A glutamine on a strand of PqqD, the coenzyme PQQ synthesis protein D of Sanguibacter keddieii, was held from several directions by the starting nanobody. The binder's CDR2 and CDR3 loops both hydrogen-bonded to it, and CDR3 continued across a neighbouring phenylalanine to a helix. The structures and binding effects described here, however believable, were computed and not measured.

Target sequence: MKYILSDSVAMTRTDYGYVILDTRKSKYFQVNAVAGEMLKLLASGRCVSDVAQSVADTYDIPGTRVLRDLEALISEALGACIIEQVSE

Starting nanobody: QVQLQESGGGLVQAGGSLRLSCAASGRTSDLRNVGWFRQAPGKEREFVAAVQLSSGSTYYADSVKGRFTISRDNAKNTVFLQMNSLKPEDTAVYYCAGSTSLLLSSEEEYYDYWGKGTQVTVSS

Numbering runs sequentially along each chain and follows no antibody scheme. Every swap was made in the binder.

## Step 1: position 52

Glutamine 52 to isoleucine changed a CDR2 residue that only grazed the target's Asn32. In this binder, the swap did not appreciably alter predicted binding, and it was not kept. Ile52 packed against the target's Gln30 and Val31, but the binder's Ser57 lost its contact with the target's Tyr16, so gain and loss may have cancelled.

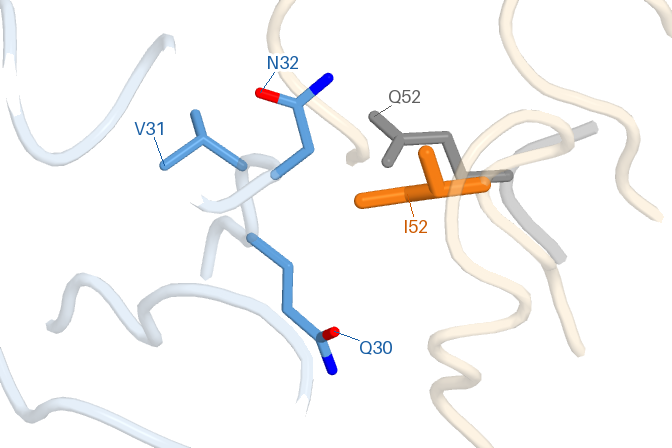
Glutamine 52 to isoleucine beside target Gln30, Val31 and Asn32, with the old side chain gray, the new one orange and target residues blue. Each close-up shows one of several predicted models, with close polar atoms joined by dashes; the text goes by what most predictions agree on, which may be fewer bonds.

## Step 2: position 104

Leucine 104 to methionine altered a CDR3 residue that lay against the target's Gln30 and hydrogen-bonded to it, backbone to backbone. The swap had a neutral influence on modelled binding and was set aside. Methionine preserved both interactions, and the binder's Tyr110 gained contact with the target's Ala80. A flexible hydrophobic chain of similar size seemed an adequate substitute.

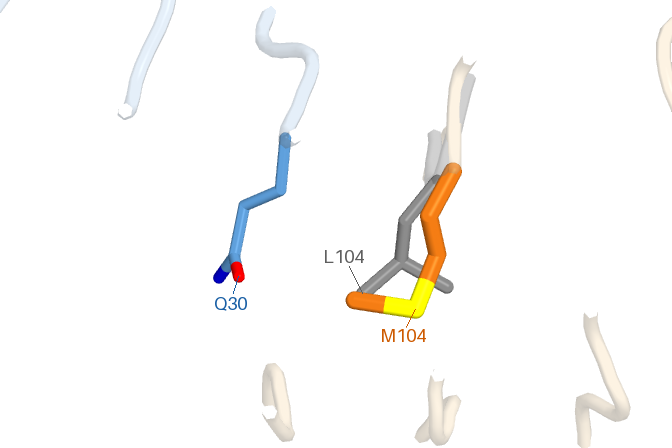
Leucine 104 to methionine beside target Gln30.

## Step 3: position 57

Serine 57 to glycine removed a CDR2 side chain from a position that packed on the target's Tyr16 and hydrogen-bonded to Gln30. The variant was predicted to bind far more strongly than the starting design and became the best design so far. Gly57 hardly touched either residue, so its own contacts did not explain the gain. Glycine may have relieved crowding or allowed the loop a more comfortable backbone conformation.

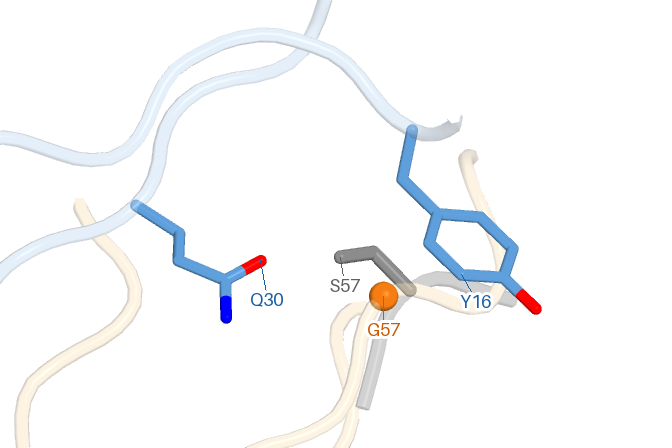
Serine 57 to glycine near target Tyr16 and Gln30.

## Step 4: position 59

Tyrosine 59 to phenylalanine took the hydroxyl off a CDR2 ring resting on the target's Tyr28. Once the swap was introduced, the predicted interaction persisted much as before, and tyrosine stayed. Phe59 rested on the same residue, suggesting that the ring made the contact and the hydroxyl added little.

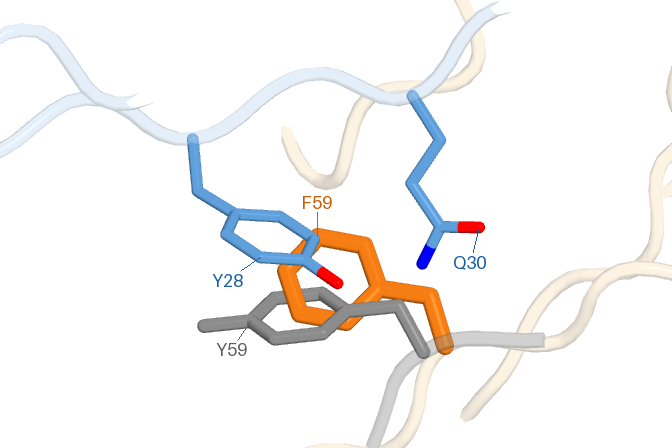
Tyrosine 59 to phenylalanine near target Tyr28 and Gln30.

## Step 5: position 103

Leucine 103 to glutamine changed the CDR3 residue packed among the target's Phe29, Glu76 and Ile82, where strand meets helix. Built from the best design so far, the variant was by far the weaker predicted binder and was dropped. It had no reliable binding pose. An amide needs hydrogen-bond partners when buried, and this largely nonpolar patch probably offered too few.

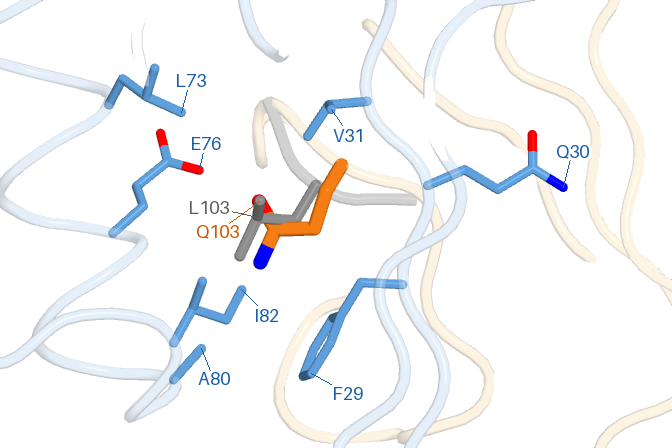
Leucine 103 to glutamine, overlaid on the earlier design's pose, among target Phe29, Gln30, Val31, Leu73, Glu76, Ala80 and Ile82.

## Step 6: position 103

Leucine 103 to threonine put a shorter side chain at the same contact with the target's Phe29, Glu76 and Ile82. Given this swap, the variant was expected to fall far short of the best design so far, and leucine remained. Its placement on the target was uncertain. Threonine is partly polar and branches at the beta carbon, next to the backbone, so it likely filled the space poorly.

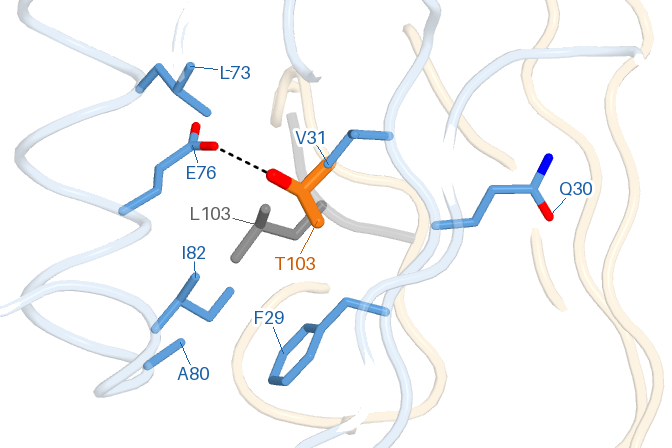
Leucine 103 to threonine among target Phe29, Gln30, Val31, Leu73, Glu76, Ala80 and Ile82.

## Step 7: positions 58 and 104

Threonine 58 to leucine in CDR2 came together with leucine 104 to phenylalanine in CDR3. Both old residues made backbone hydrogen bonds to the target's Gln30, and Leu104 also packed on it. The pair sharply reduced predicted binding and was discarded. No dependable pose emerged. Added bulk could have disturbed the bonds to Gln30, but neither swap could be blamed individually.

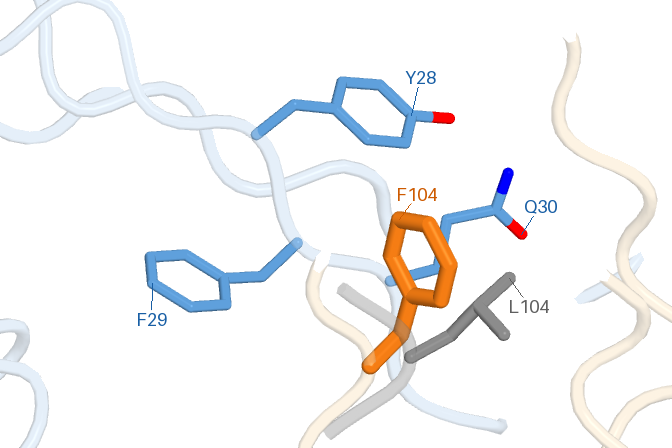
Leucine 104 to phenylalanine, overlaid on the earlier design's pose, near target Tyr28, Phe29 and Gln30.

## Step 8: position 104

Leucine 104 to isoleucine moved the branch point of the residue that lay on the target's Gln30 and paired with its backbone. The swap strongly disfavored modelled binding and was not adopted. The complex could not be placed with confidence. Since methionine had been tolerated, hydrophobicity alone seemed insufficient, and a beta branch may have hindered the close approach of the backbones.

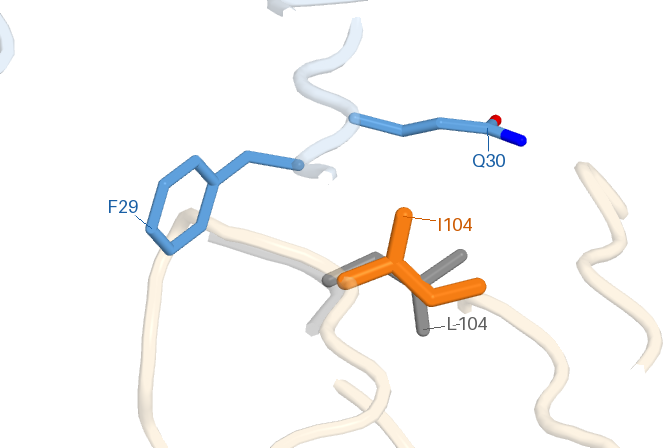
Leucine 104 to isoleucine, overlaid on the earlier design's pose, beside target Phe29 and Gln30.

## Step 9: position 57

Glycine 57 to leucine added a hydrophobic side chain where the binder only brushed the target's Tyr16 and Gln30. The variant was predicted to bind much more weakly than the best design so far, so glycine stayed. Leu57 packed on the target's Tyr16, Gln30 and Val31, but the binder's Gln52 lost a hydrogen bond it had by then formed to the backbone of the target's Asn32. The new packing probably came at the cost of displacing CDR2.

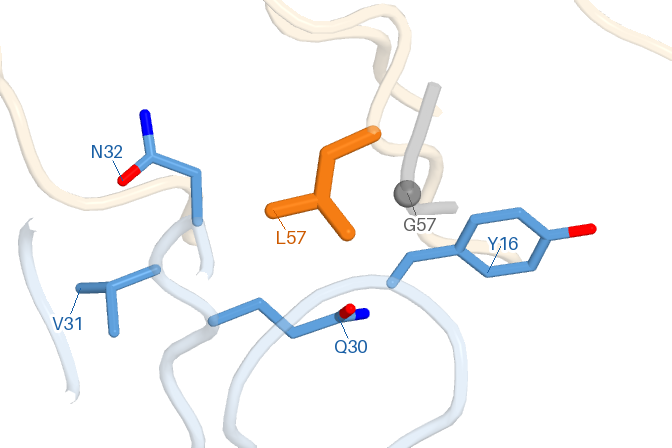
Glycine 57 to leucine near target Tyr16, Gln30, Val31 and Asn32.

## Step 10: position 56

Glycine 56 to tyrosine placed a large ring at a CDR2 position in slight contact with the target's Tyr16. With this swap, the computed interaction weakened, and the variant was left behind. Tyr56 found no lasting contact with the target. The loop presumably gave up glycine's conformational freedom for nothing in return.

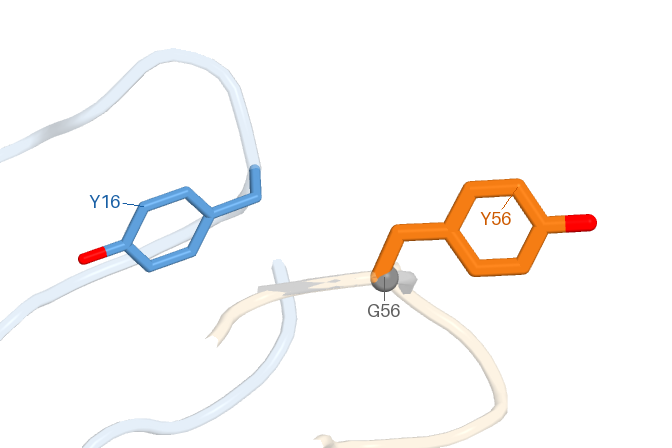
Glycine 56 to tyrosine near target Tyr16.

## Step 11: positions 52 and 112

Glutamine 52 to isoleucine was combined with aspartate 112 to asparagine. Gln52 hydrogen-bonded to the backbone of the target's Asn32, while Asp112, in CDR3, made no stable target contact. Set against the best design so far, this variant was the stronger predicted binder, and both swaps were carried forward.

Ile52 packed on the target's Gln30 and Val31, and Asn112 stayed out of contact. Isoleucine alone had been neutral in step 1, when position 57 was still serine. It may have fitted better alongside Gly57, or removing a negative charge may have helped near an acidic target surface; the two effects were not separated.

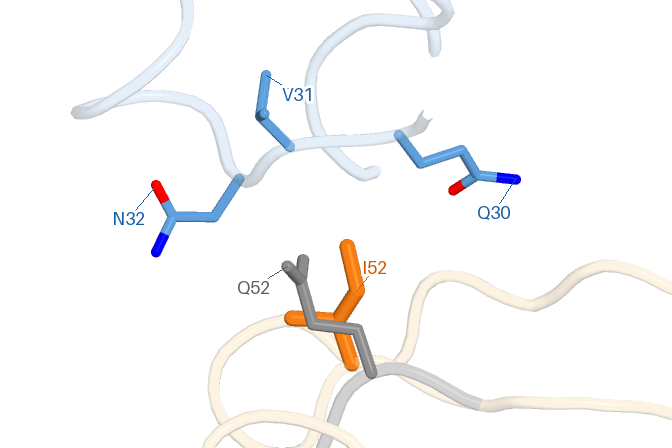
Glutamine 52 to isoleucine beside target Gln30, Val31 and Asn32.

## Step 12: position 52

Isoleucine 52 to valine trimmed one carbon from the side chain lying on the target's Gln30 and Val31. The variant was expected to fall well below the best design so far, and isoleucine was retained. Val52 made no persistent target contact, and the binder's Ser54 lost its hydrogen bond to the target's Asn32. Isoleucine's extra reach apparently helped to seat this part of CDR2.

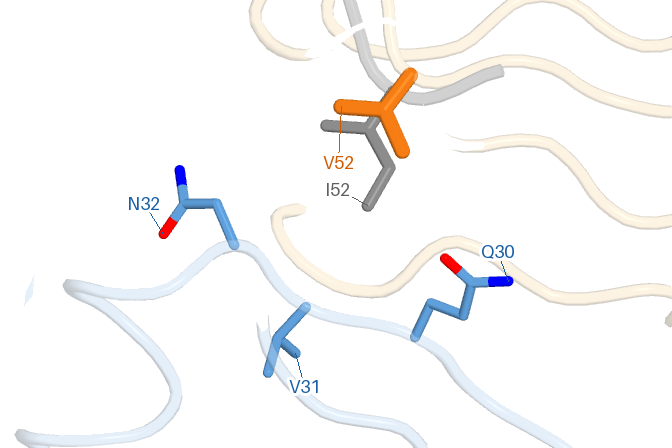
Isoleucine 52 to valine near target Gln30, Val31 and Asn32.

## Step 13: position 57

Glycine 57 to arginine introduced a long, charged side chain where glycine scarcely met the target's Tyr16 and Gln30. In this binder, the swap greatly reduced predicted binding and was rejected. It gave no trustworthy pose. Serine, leucine and arginine had all fared worse than glycine despite their different chemistry, which pointed to a lack of room or a backbone shape that suited glycine.

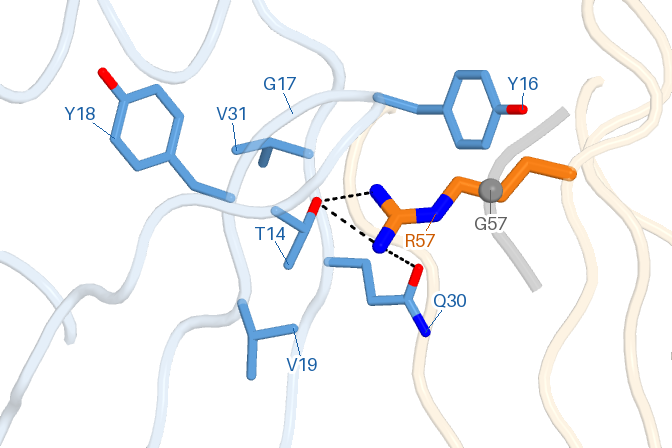
Glycine 57 to arginine near target Thr14, Tyr16, Gly17, Tyr18, Val19, Gln30 and Val31.

## Step 14: position 58

Threonine 58 to asparagine changed a CDR2 residue whose backbone hydrogen-bonded to the target's Gln30. The swap neither favored nor disfavored modelled binding, and threonine stayed. Asn58 made the same bond, as seemed reasonable for a main-chain contact when one small polar side chain replaced another.

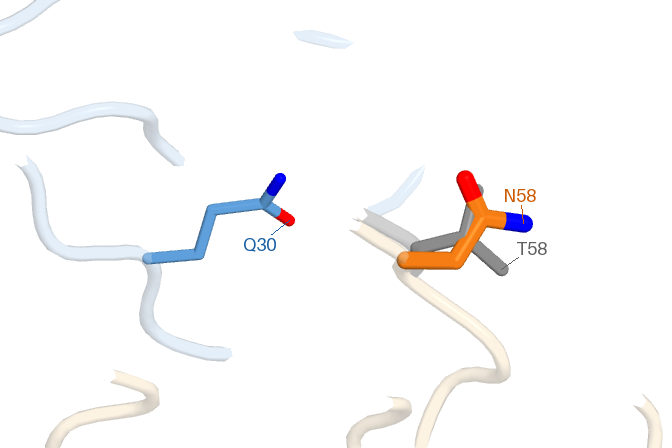
Threonine 58 to asparagine beside target Gln30.

## Step 15: position 104

Leucine 104 to glutamate brought a negative charge to the residue packed on, and backbone-bonded to, the target's Gln30. Predicted binding was far weaker than for the best design so far, and the swap was dropped. No pose was well supported. Glutamate lacks a beta branch, like leucine and methionine, so the likelier problem was stripping water from a carboxylate at a close contact.

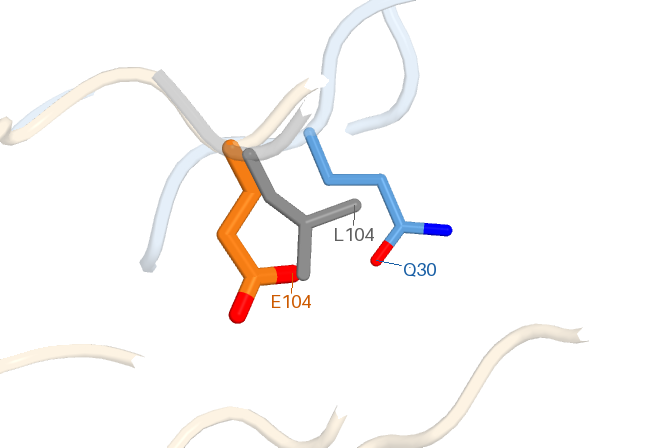
Leucine 104 to glutamate beside target Gln30.

## Step 16: positions 102 and 103

Leucine 102 to isoleucine accompanied leucine 103 to tyrosine in CDR3. Leu102 lay on the target's helical Ala72 and Leu73, with a backbone hydrogen bond to Glu76, while Leu103 packed on the target's Phe29, Glu76 and Ile82. Once both were introduced, the predicted interaction weakened greatly, and neither was kept. The binding arrangement was left unresolved. Tyrosine may have been too large, or isoleucine poorly shaped for the helix, but the pair could not distinguish these causes.

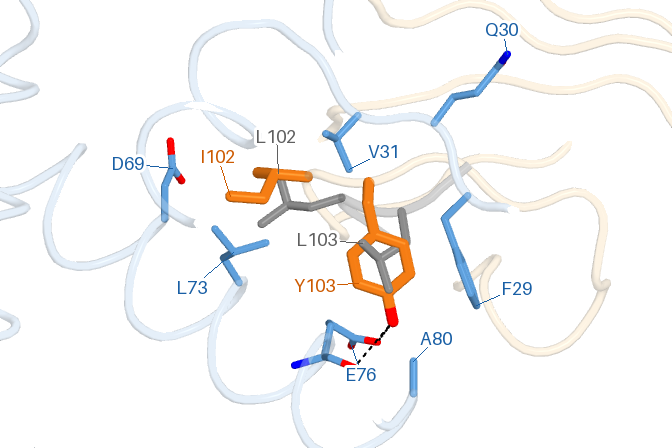
Leucine 102 to isoleucine and leucine 103 to tyrosine near target Phe29, Gln30, Val31, Asp69, Leu73, Glu76 and Ala80.

## Step 17: position 103

Leucine 103 to isoleucine preserved size and hydrophobicity at the contact with the target's Phe29, Glu76 and Ile82. Made from the best design so far, the variant was the weaker predicted binder and was not retained. Ile103 kept those contacts and added the target's Val31, Leu73 and Ala77, while the binder's Leu102 reached the target's Asp69. However, the binder's Tyr110 came off the target's Phe29. The different branching may have shifted CDR3, so that touching more residues did not mean fitting better.

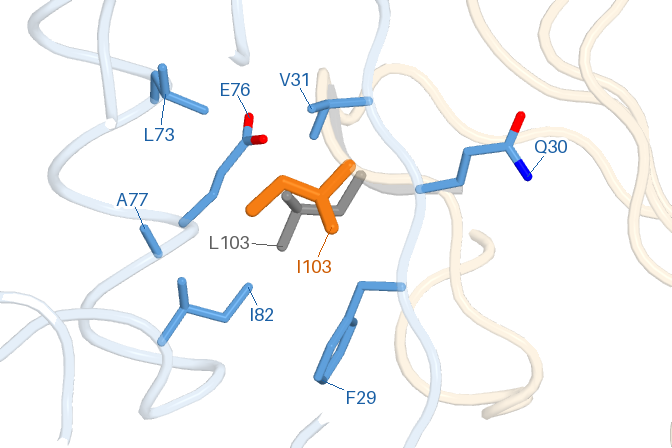
Leucine 103 to isoleucine among target Phe29, Gln30, Val31, Leu73, Glu76, Ala77 and Ile82.

## Step 18: position 103

Leucine 103 to histidine set a polar ring in place of the chain that packed on the target's Phe29, Glu76 and Ile82. The variant was expected to trail the best design so far by a wide margin, and leucine stayed. It yielded no convincing pose. As with glutamine and threonine, polar atoms probably suited this patch badly, even with the target's Glu76 nearby.

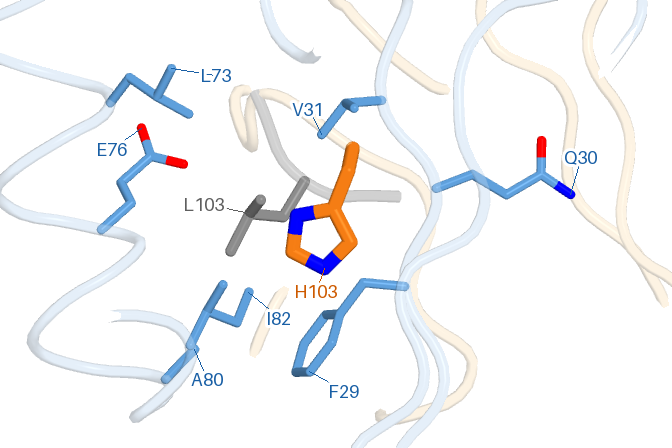
Leucine 103 to histidine, overlaid on the earlier design's pose, among target Phe29, Gln30, Val31, Leu73, Glu76, Ala80 and Ile82.

## Step 19: position 102

Leucine 102 to phenylalanine enlarged the residue that rested on the target's Ala72 and Leu73 and bonded through its backbone to Glu76. In this binder, the swap boosted predicted binding and was kept. Phe102 held those interactions and also packed on the target's Asp69 and Glu76, while the binder's Ser55 gained a hydrogen bond to the backbone of the target's Tyr16. The flat ring likely covered more of the helix, where the small Ala72 left room.

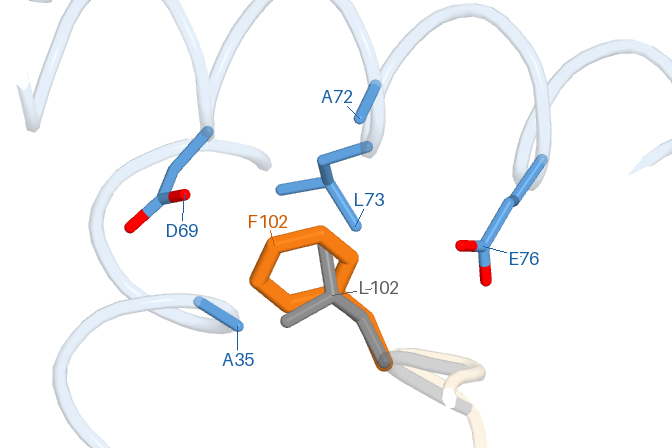
Leucine 102 to phenylalanine near target Ala35, Asp69, Ala72, Leu73 and Glu76.

## What the predictions favored

The best design overall came from step 19 and carried Ile52, Gly57, Phe102 and Asn112. It had a confidently modelled interface and was predicted to bind far better than the starting nanobody.

Final nanobody: QVQLQESGGGLVQAGGSLRLSCAASGRTSDLRNVGWFRQAPGKEREFVAAVILSSGGTYYADSVKGRFTISRDNAKNTVFLQMNSLKPEDTAVYYCAGSTSFLLSSEEEYYNYWGKGTQVTVSS

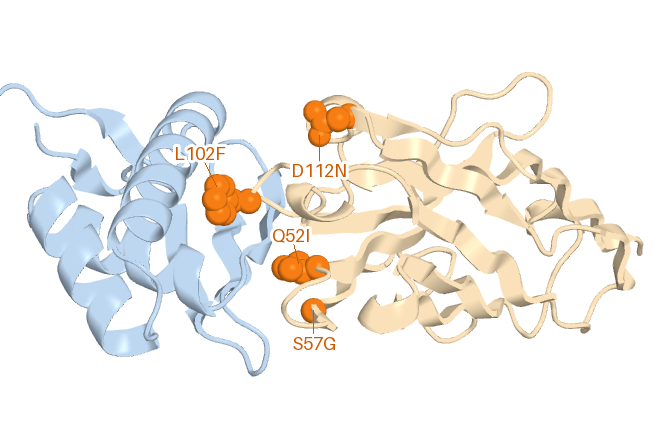
The whole final complex, with the target pale blue, the binder pale orange and side chains that differ from the start as orange spheres.

The predictions favored a binder that held the target's Gln30 through the backbones of positions 58 and 104. Threonine or asparagine served at 58, and leucine or methionine at 104. The binder's Leu103 was preferred to every alternative tried against the target's Phe29, Glu76 and Ile82, while Phe102 suited the adjoining helix. In CDR2, the predictions favored isoleucine at 52 to reach the target's Gln30 and Val31, glycine at 56 and 57, and an aromatic ring at 59 over the target's Tyr28.

Other contacts were never varied, so their importance remained untested. The binder's Arg32 and Glu107 formed salt bridges with the target's Asp69 and Lys27, respectively. Its Ser54, Ser55 and Ser101 hydrogen-bonded to the target's Asn32, Tyr16 and Glu76, in that order, and its Ser105 and Tyr110 packed on the target's Phe29.

In the binder, the predictions argued against polar side chains at 103, a negative charge at 104, beta branching at either, shortening Ile52 and adding bulk at 56 or 57. Extra contacts gave no predicted benefit at 57 or 103, where they came with the loss of a contact elsewhere.